The site on this target, the sulfur carrier subunit of bacterial molybdopterin synthase, poses a problem of mixed chemistry. Its largely helical surface sets small nonpolar side chains among acids and arginines, so a binder must cover the former without stranding the charges of the latter. Every structure and binding effect described here is computed, and none is measured.

The target sequence: MRVRYFAWLRSRLNRAEEAVAPPPGVTTLNGLIDYLATLSPGHAAVFEDRSVIRAAINQVFADLDASFAPGDEVAFFPPVTGG

The starting nanobody: QVQLVESGGGSVQPGESLRLSCQASGRSVSEYSMAWYRQAPGKQRELVARISRTGRIIYGDSAWGRFTISRDNTRNTVYLQMTSLNVEDTAVYYCNGVRLDYDRDGKIYNYWGRGTQVTVSS

Computed backbone of the complex, before any changes:
């Protein structure tokens, strides 16, 4: 599957996207974040506070409890900062 | 700004237990996502266990069911309790502390200790 990063997530991970293969049984965005946090200290830092992380599945906003399918594209980004 | 010093490594036989300690100074371990990583000869460094600032624990594949990470804020120390050790656990074990500073556009501060050797052999 493909994961995309925007804003400070992209800059701090030094990548706009990556292909990942989470283990079987990882079906929710919270579970995916748990898996992504194992990949490096940078990933762990970026995903430390989920209250400042928003997500979309196939370009549709989703809660972190939402389920995704193996072929989906998931995006992570900060909340709107328009002030 | 945090210094990390590992201790508790050594040589043990298969099936034995060992507890590693990571003493921090300069800042509190409560300010960091703290982790243990290990690197065996010829292998990439891999996550063993991580404990977040809020106490969420994530284990790497190698630690499943055998290792426990804990944090003692009073002693400014992170521990790795290892049980049922086998030869494949032979590696240098590193303490890691990482934090993200939202006031600085998400800047990541990432610190490592020098490592402590764990050797499991018959």
């Amino acid at each position: 599957m493909r994961v995309r990063y925007f804003a400070w997530l992209r800059s701090r991970l030094n990548r706009a996207e990556e292909a990942v293969a989470p283990p079987p049984g990882v079906t929710t965005l919270n579970g995916l974040i748990d898996y992504l946090a194992t990949l490096s200290p940078g990933h762990a830092a970026v995903f430390e506070d989920r209250s400042v992380i928003r997500a979309a599945i196939n370009q549709v906003f989703a809660d972190l409890d939402a389920s995704f399918a193996p072929g989906d594209e998931v995006a992570f980004f900060p909340p709107v900062t328009g002030g | 700004q945090v210094q990390l010093v590992e201790s508790g490594g050594g040589s043990v036989q298969p099936g034995e237990s060992l507890r590693l300690s990571c003493q921090a100074s300069g800042r509190s371990v409560s300010e960091y996502s703290m982790a243990w990583y290990r690197q065996a000869p010829g292998k990439q460094r891999e996550l063993v266990a991580r404990i977040s600032r809020t106490g969420r624990i994530i284990y790497g594949d190698s630690a499943w069911g055998r290792f426990t990470i804990s944090r003692d804020n009073t002693r400014n120390t992170v521990y790795l309790q290892m049980t049922s050790l086998n030869v494949e656990d032979t590696a240098v074990y590193y303490c890691n502390g990482v934090r993200l500073d939202y006031d600085r556009d998400g800047k990541i501060y990432n610190y490592w200790g020098r490592g402590t050797q764990v050797t499991v052999s018959s």

Numbering runs sequentially along each chain, without an antibody scheme, and all substitutions are in the binder. At the start, framework and CDR3 residues surround target Pro41, CDR2 reaches target Asp34 and Glu48, and CDR3 extends to target Trp8 and Arg12. Each round modifies the parent sequence, the best design up to that point.

Round 1 changes arginine 56 to leucine and arginine 104 to lysine, and the predicted call is worse. In CDR2, Arg56 forms a salt bridge with target Asp34, which leucine cannot do, while Arg104 in CDR3 only grazes target Arg12. The variant has no reliable pose, so its new contacts are unknown.

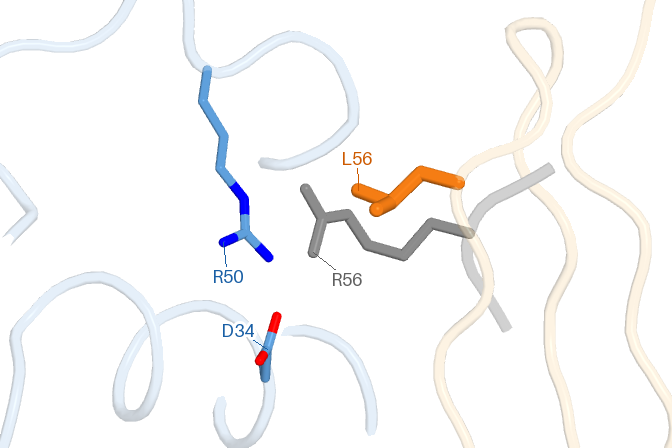
Arginine 56 to leucine near target Asp34 and Arg50, with the old side chain gray, the new one orange and target residues blue. The close-ups each come from a single predicted structure, whose polar contacts are dashed; only those that persist from model to model count as bonds in the text.

Round 2, arginine 56 to phenylalanine with arginine 99 to isoleucine, is annotated as reducing predicted affinity. An aromatic ring cannot pair with target Asp34 either, and Arg99 merely brushes target Ala45. The placement is again uncertain.

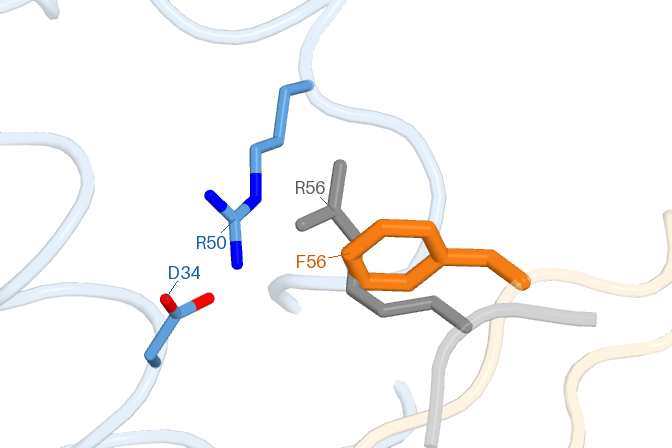
Arginine 56 to phenylalanine near target Asp34 and Arg50.

Round 3 assesses arginine 56 to methionine with asparagine 110 to glutamine; the variant is predicted to bind less strongly than the parent sequence. Methionine is flexible like arginine but uncharged, and glutamine lengthens a side chain lying against target Pro41. With no dependable pose, either could be responsible.

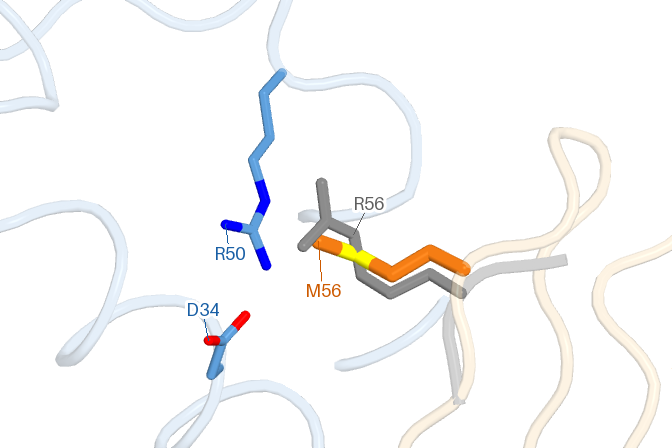
Arginine 56 to methionine near target Asp34 and Arg50.

In round 4, the consequence of valine 98 to serine and glycine 106 to serine is that modelled binding worsens. Val98 covers target Pro41 and Ala45, a nonpolar patch likely to suit a hydroxyl poorly. The Gly106 backbone hydrogen-bonds to target Arg12, and whether that bond survives is unresolved.

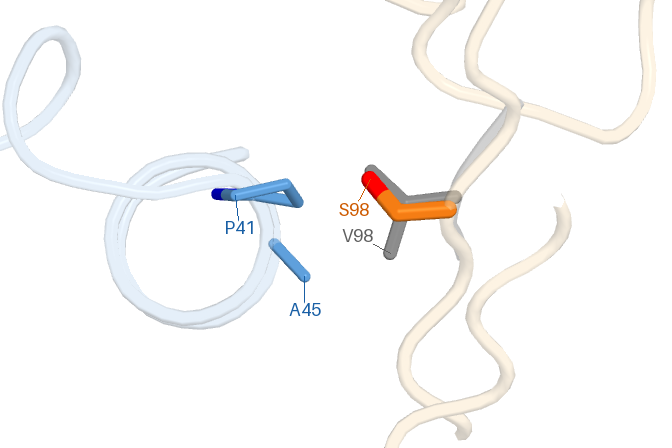
Valine 98 to serine beside target Pro41 and Ala45.

For round 5, arginine 50 to glycine with aspartate 105 to tyrosine, the computed call is worse. Glycine removes the binder side chain resting on target Ala44, and tyrosine cannot keep Asp105's salt bridge to target Arg12. No clear pose emerges.

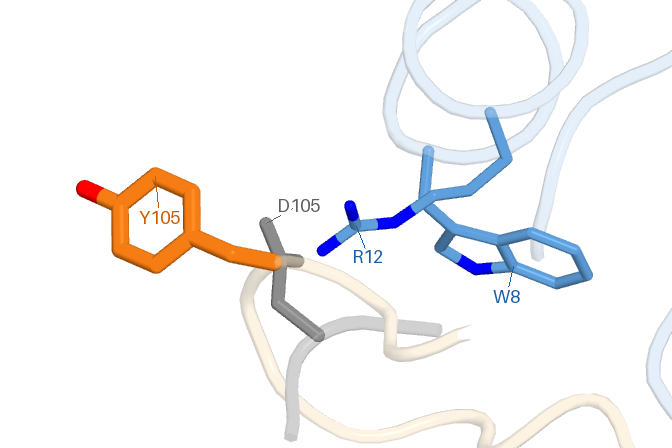
Aspartate 105 to tyrosine near target Trp8 and Arg12, with the variant laid onto the parent's pose.

Round 6, arginine 53 to lysine with asparagine 96 to valine, is predicted to be affinity-reducing. Arg53 meets target Glu48 through packing, a backbone hydrogen bond and a salt bridge, while Asn96 touches target Pro41. Lysine keeps the charge and valine adds branching, but the variant's placement is too uncertain to show which matters.

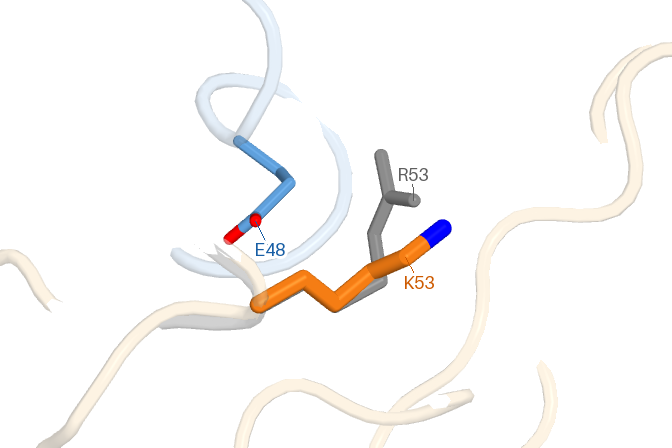
Arginine 53 to lysine at target Glu48, overlaid on the parent's pose.

Round 7 combines serine 52 to methionine, isoleucine 58 to leucine and aspartate 105 to serine; the variant is predicted to bind far more strongly. Two marginal CDR2 contacts become real packing: Met52 on target Glu48, and Leu58 on target Asp34, Ala37 and Thr38. Ser105 retains the backbone hydrogen bond to target Arg12 without the salt bridge. Elsewhere, Thr54 gains a backbone hydrogen bond to target Glu48 as Arg53 loses its salt bridge, and Leu100 trades target Val46 for Arg12. Closer packing plausibly outweighs the lost charge pairs, though no single substitution can be credited. All three carry forward.

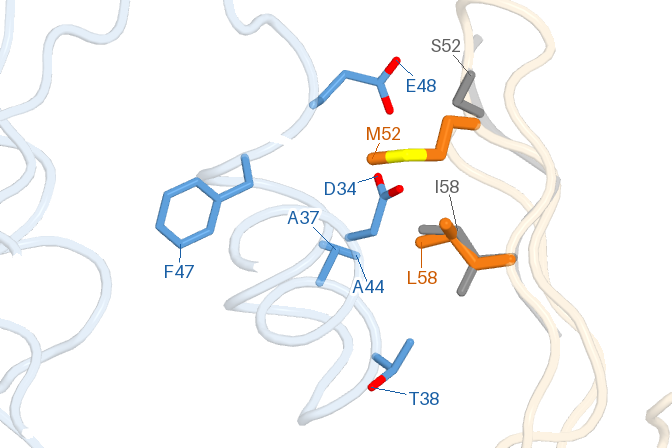
Isoleucine 58 to leucine and serine 52 to methionine against target Asp34, Ala37, Thr38, Ala44, Phe47 and Glu48.

In round 8, with serine 33 to glycine, asparagine 96 to leucine and serine 105 to valine, modelled binding worsens sharply. Ser33 in CDR1 only skims target Ala44 and Glu48. The other two substitutions put nonpolar bulk at the contacts with target Pro41 and Arg12, possibly crowding them, but there is no firm pose to check.

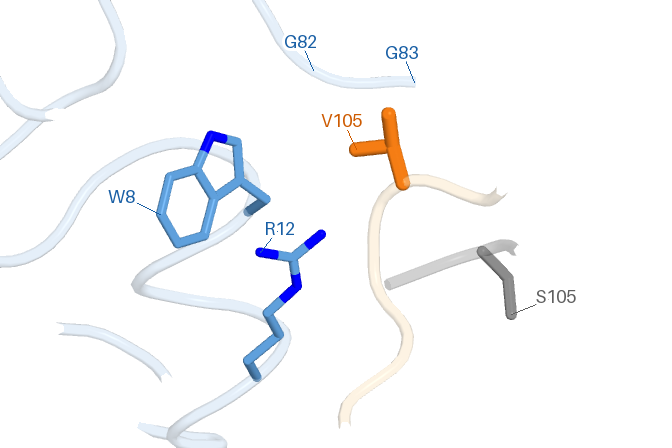
Serine 105 to valine near target Trp8, Arg12, Gly82 and Gly83.

Round 9 changes arginine 50 to tyrosine and arginine 56 to glutamine, and the predicted call is much worse. A rigid ring replaces the flexible chain on target Ala44. Glutamine removes a like charge from beside target Arg50, but also forfeits the salt bridge to target Asp34. The variant cannot be placed reliably.

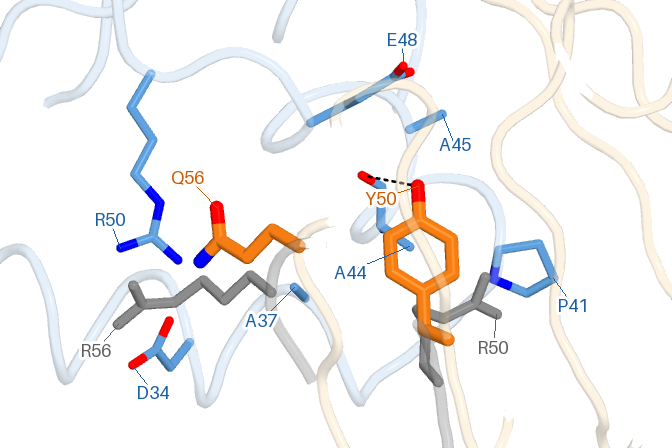
Arginine 50 to tyrosine and arginine 56 to glutamine near target Asp34, Ala44 and Arg50.

Round 10, serine 33 to threonine with leucine 58 to glycine, is annotated as greatly reducing predicted affinity. The pose is uncertain, but stripping Leu58's side chain from target Asp34, Ala37 and Thr38 seems a likelier cause than adding a methyl group at peripheral Ser33.

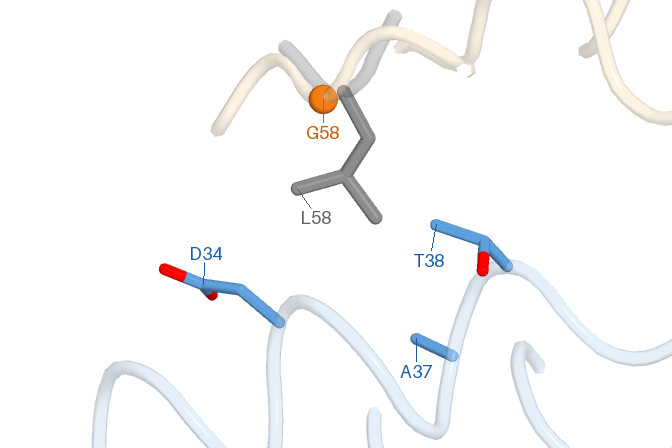
Leucine 58 to glycine beside target Asp34, Ala37 and Thr38.

Round 11 assesses leucine 58 to serine, valine 98 to isoleucine and leucine 100 to phenylalanine; the variant is expected to bind far less strongly. Serine again shrinks position 58, while the others enlarge side chains already touching target Ala45. Both a gap and crowding are possible, and no trustworthy pose separates them.

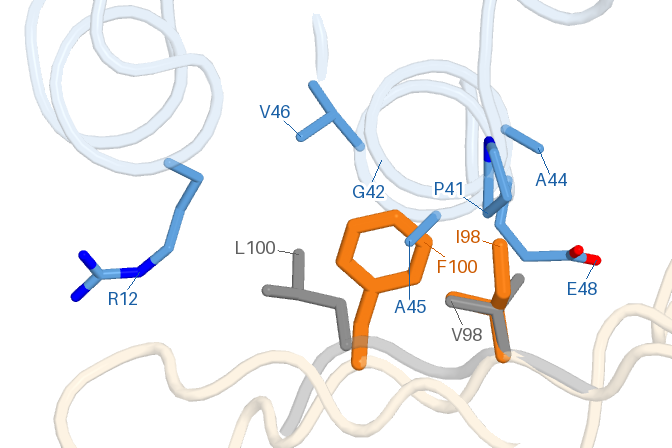
Leucine 100 to phenylalanine and valine 98 to isoleucine near target Arg12, Pro41 and Ala45, overlaid on the parent's pose.

In round 12, the consequence of valine 98 to isoleucine and tyrosine 102 to phenylalanine is a steep fall in modelled binding, with no settled pose. Tyr102 here only brushes the target around Trp8 and Val52. That casts suspicion on isoleucine's extra carbon against target Pro41 and Ala45, although the lost hydroxyl may also count.

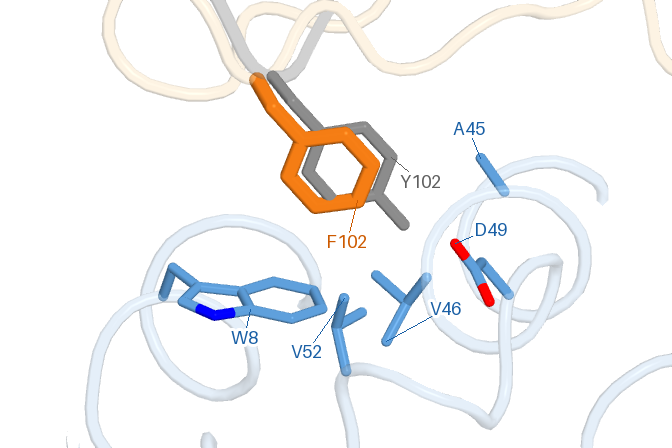
Tyrosine 102 to phenylalanine near target Trp8, Val46 and Val52.

For round 13, arginine 53 to lysine with threonine 54 to alanine, the computed call is better. Both positions keep their backbone hydrogen bonds to target Glu48, Lys53 still packs there, and Met52 now also reaches target Ala44. Slimmer side chains may let CDR2 settle closer. Lysine also appeared in round 6, so its effect probably depends on the accompanying residues. Both substitutions join the parent sequence.

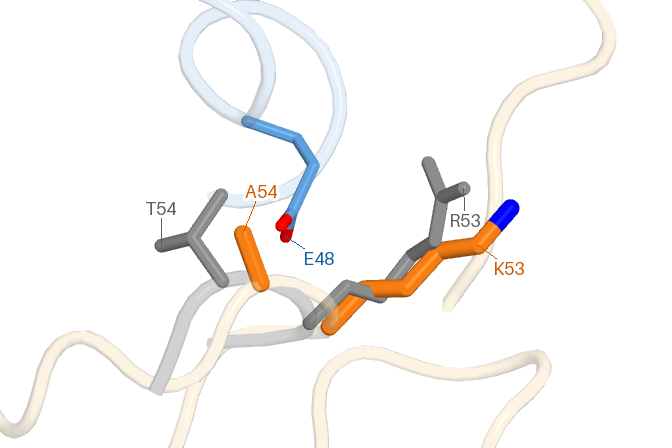
Arginine 53 to lysine and threonine 54 to alanine at target Glu48.

Round 14, methionine 52 to histidine with arginine 56 to glutamate, is predicted to be strongly affinity-reducing. A polar ring replaces methionine's pliable contact with target Ala44 and Glu48, and an acid replaces the partner of target Asp34. Repulsion is plausible, though the pose is undetermined.

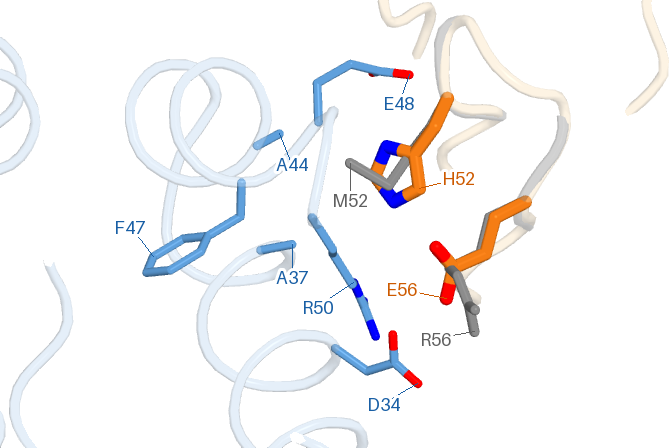
Methionine 52 to histidine and arginine 56 to glutamate near target Asp34, Ala44 and Glu48, overlaid on the parent's pose.

Round 15 assesses leucine 100 to phenylalanine with asparagine 110 to aspartate; the variant is predicted to bind much more weakly. Phe100 keeps leucine's contacts with target Trp8, Arg12 and Ala45, and Tyr102 gains a hydrogen bond to the backbone of target Val46. Asp110, however, nearly loses target Pro41. A charge may be unwelcome beside that nonpolar ring, but the contacts hardly explain so large a drop.

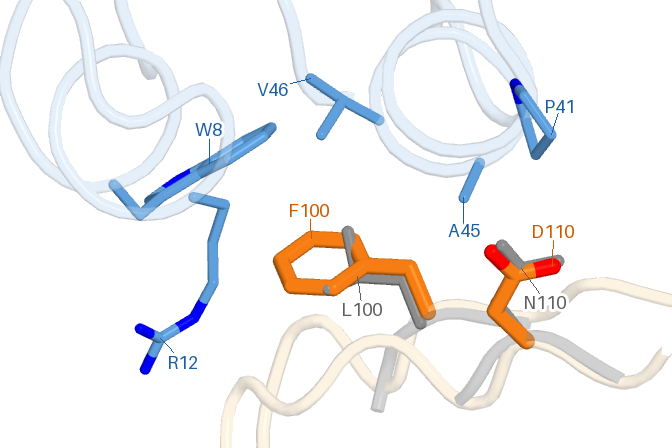
Leucine 100 to phenylalanine and asparagine 110 to aspartate near target Trp8, Arg12, Pro41 and Ala45.

In round 16, with aspartate 101 to leucine and tyrosine 102 to asparagine, modelled binding roughly holds. Neither residue at 101 makes lasting contact. Tyr102, which packs on target Trp8 and Val52 in this parent, gives way to an asparagine that just grazes target Arg12, suggesting that the aromatic contact is dispensable. The parent sequence stays unchanged.

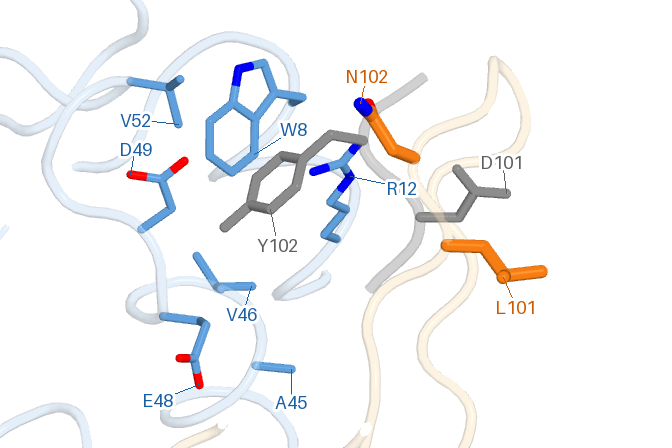
Tyrosine 102 to asparagine and aspartate 101 to leucine near target Trp8, Arg12 and Val52.

Round 17 changes arginine 104 to aspartate and glycine 106 to threonine, and the predicted call is better. Asp104 lightly touches target Arg12, where Arg104 had no steady contact. Thr106 packs on target Ser11, giving up glycine's backbone hydrogen bond to target Arg12, which now bonds to the backbone of Asp101 and Lys107. Leu100 regains target Val46, while Ile108 leaves target Ala45. The loop appears to reseat, perhaps helped by the charge reversal. Both substitutions are kept.

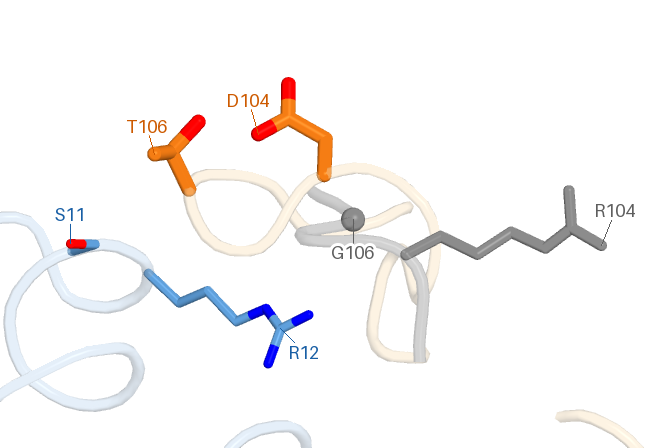
Glycine 106 to threonine and arginine 104 to aspartate at target Ser11 and Arg12, with the old binder laid onto the new pose.

Round 18, leucine 58 to aspartate, arginine 99 to lysine and leucine 100 to isoleucine, is annotated as greatly reducing predicted affinity. Aspartate brings an acid toward target Asp34, and isoleucine moves the branch in a side chain fitted against target Arg12, Ala45 and Val46. Arg99 is marginal, so the other two are likelier causes, though no credible pose confirms this.

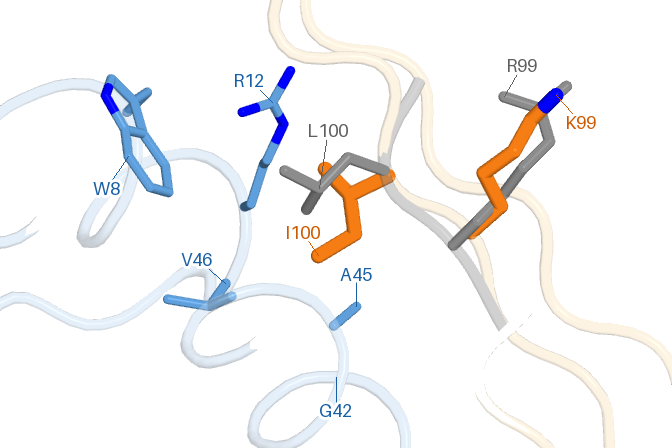
Leucine 100 to isoleucine and arginine 99 to lysine near target Arg12, Ala45 and Val46, overlaid on the parent's pose.

Round 19 assesses methionine 52 to valine with asparagine 110 to arginine; the variant is expected to bind far less strongly. Valine is probably too short to span target Ala44 and Glu48, and arginine brings bulk and charge to target Pro41. The placement is unresolved.

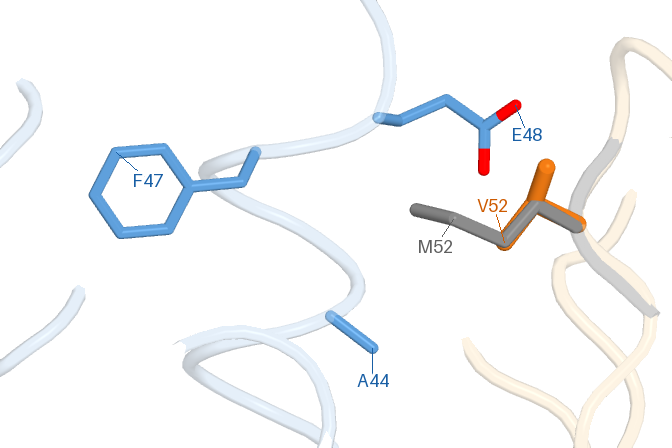
Methionine 52 to valine near target Ala44, Phe47 and Glu48, overlaid on the parent's pose.

The best design overall comes from round 17 and carries Met52, Lys53, Ala54, Leu58, Asp104, Ser105 and Thr106. It is predicted to bind far better than the start, with a confidently modelled interface.

Its sequence: QVQLVESGGGSVQPGESLRLSCQASGRSVSEYSMAWYRQAPGKQRELVARIMKAGRILYGDSAWGRFTISRDNTRNTVYLQMTSLNVEDTAVYYCNGVRLDYDDSTKIYNYWGRGTQVTVSS

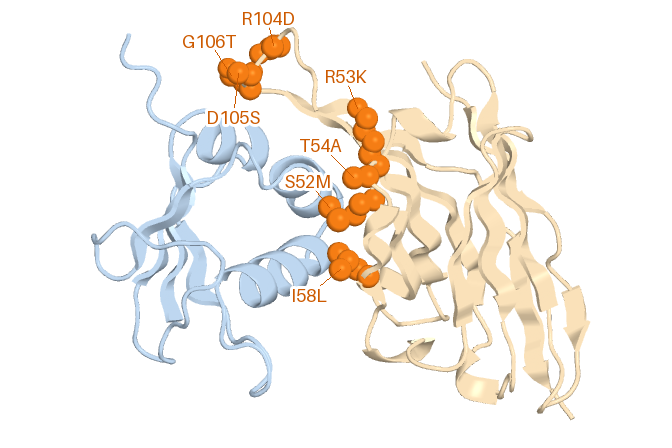
The whole final complex, with the target pale blue, the binder pale orange and side chains that differ from the start as orange spheres.

The predictions favor close, mostly uncharged packing on this target's helices, with the caution that no substitution is tested alone. Target Pro41 is enclosed by binder Tyr37, Asn96, Val98, Asn110 and Trp112, and every variant altering 96, 98 or 110 fares worse. In CDR2, the predictions favor a long flexible side chain at 52 across target Ala44 and Glu48, leucine at 58 over target Ala37 and Thr38, and lysine and alanine at 53 and 54, whose backbone engages target Glu48. They also favor keeping binder Arg50 on target Ala44 and Arg56 paired with target Asp34. In CDR3, they favor leucine at 100, threonine at 106 with aspartate at 104, and backbone hydrogen bonds to target Arg12, while the ring at 102 appears optional. The things to avoid are small or acidic residues at 58, loss of the positive charge at 56, short or ring-shaped side chains at 52, and added bulk or charge around target Pro41.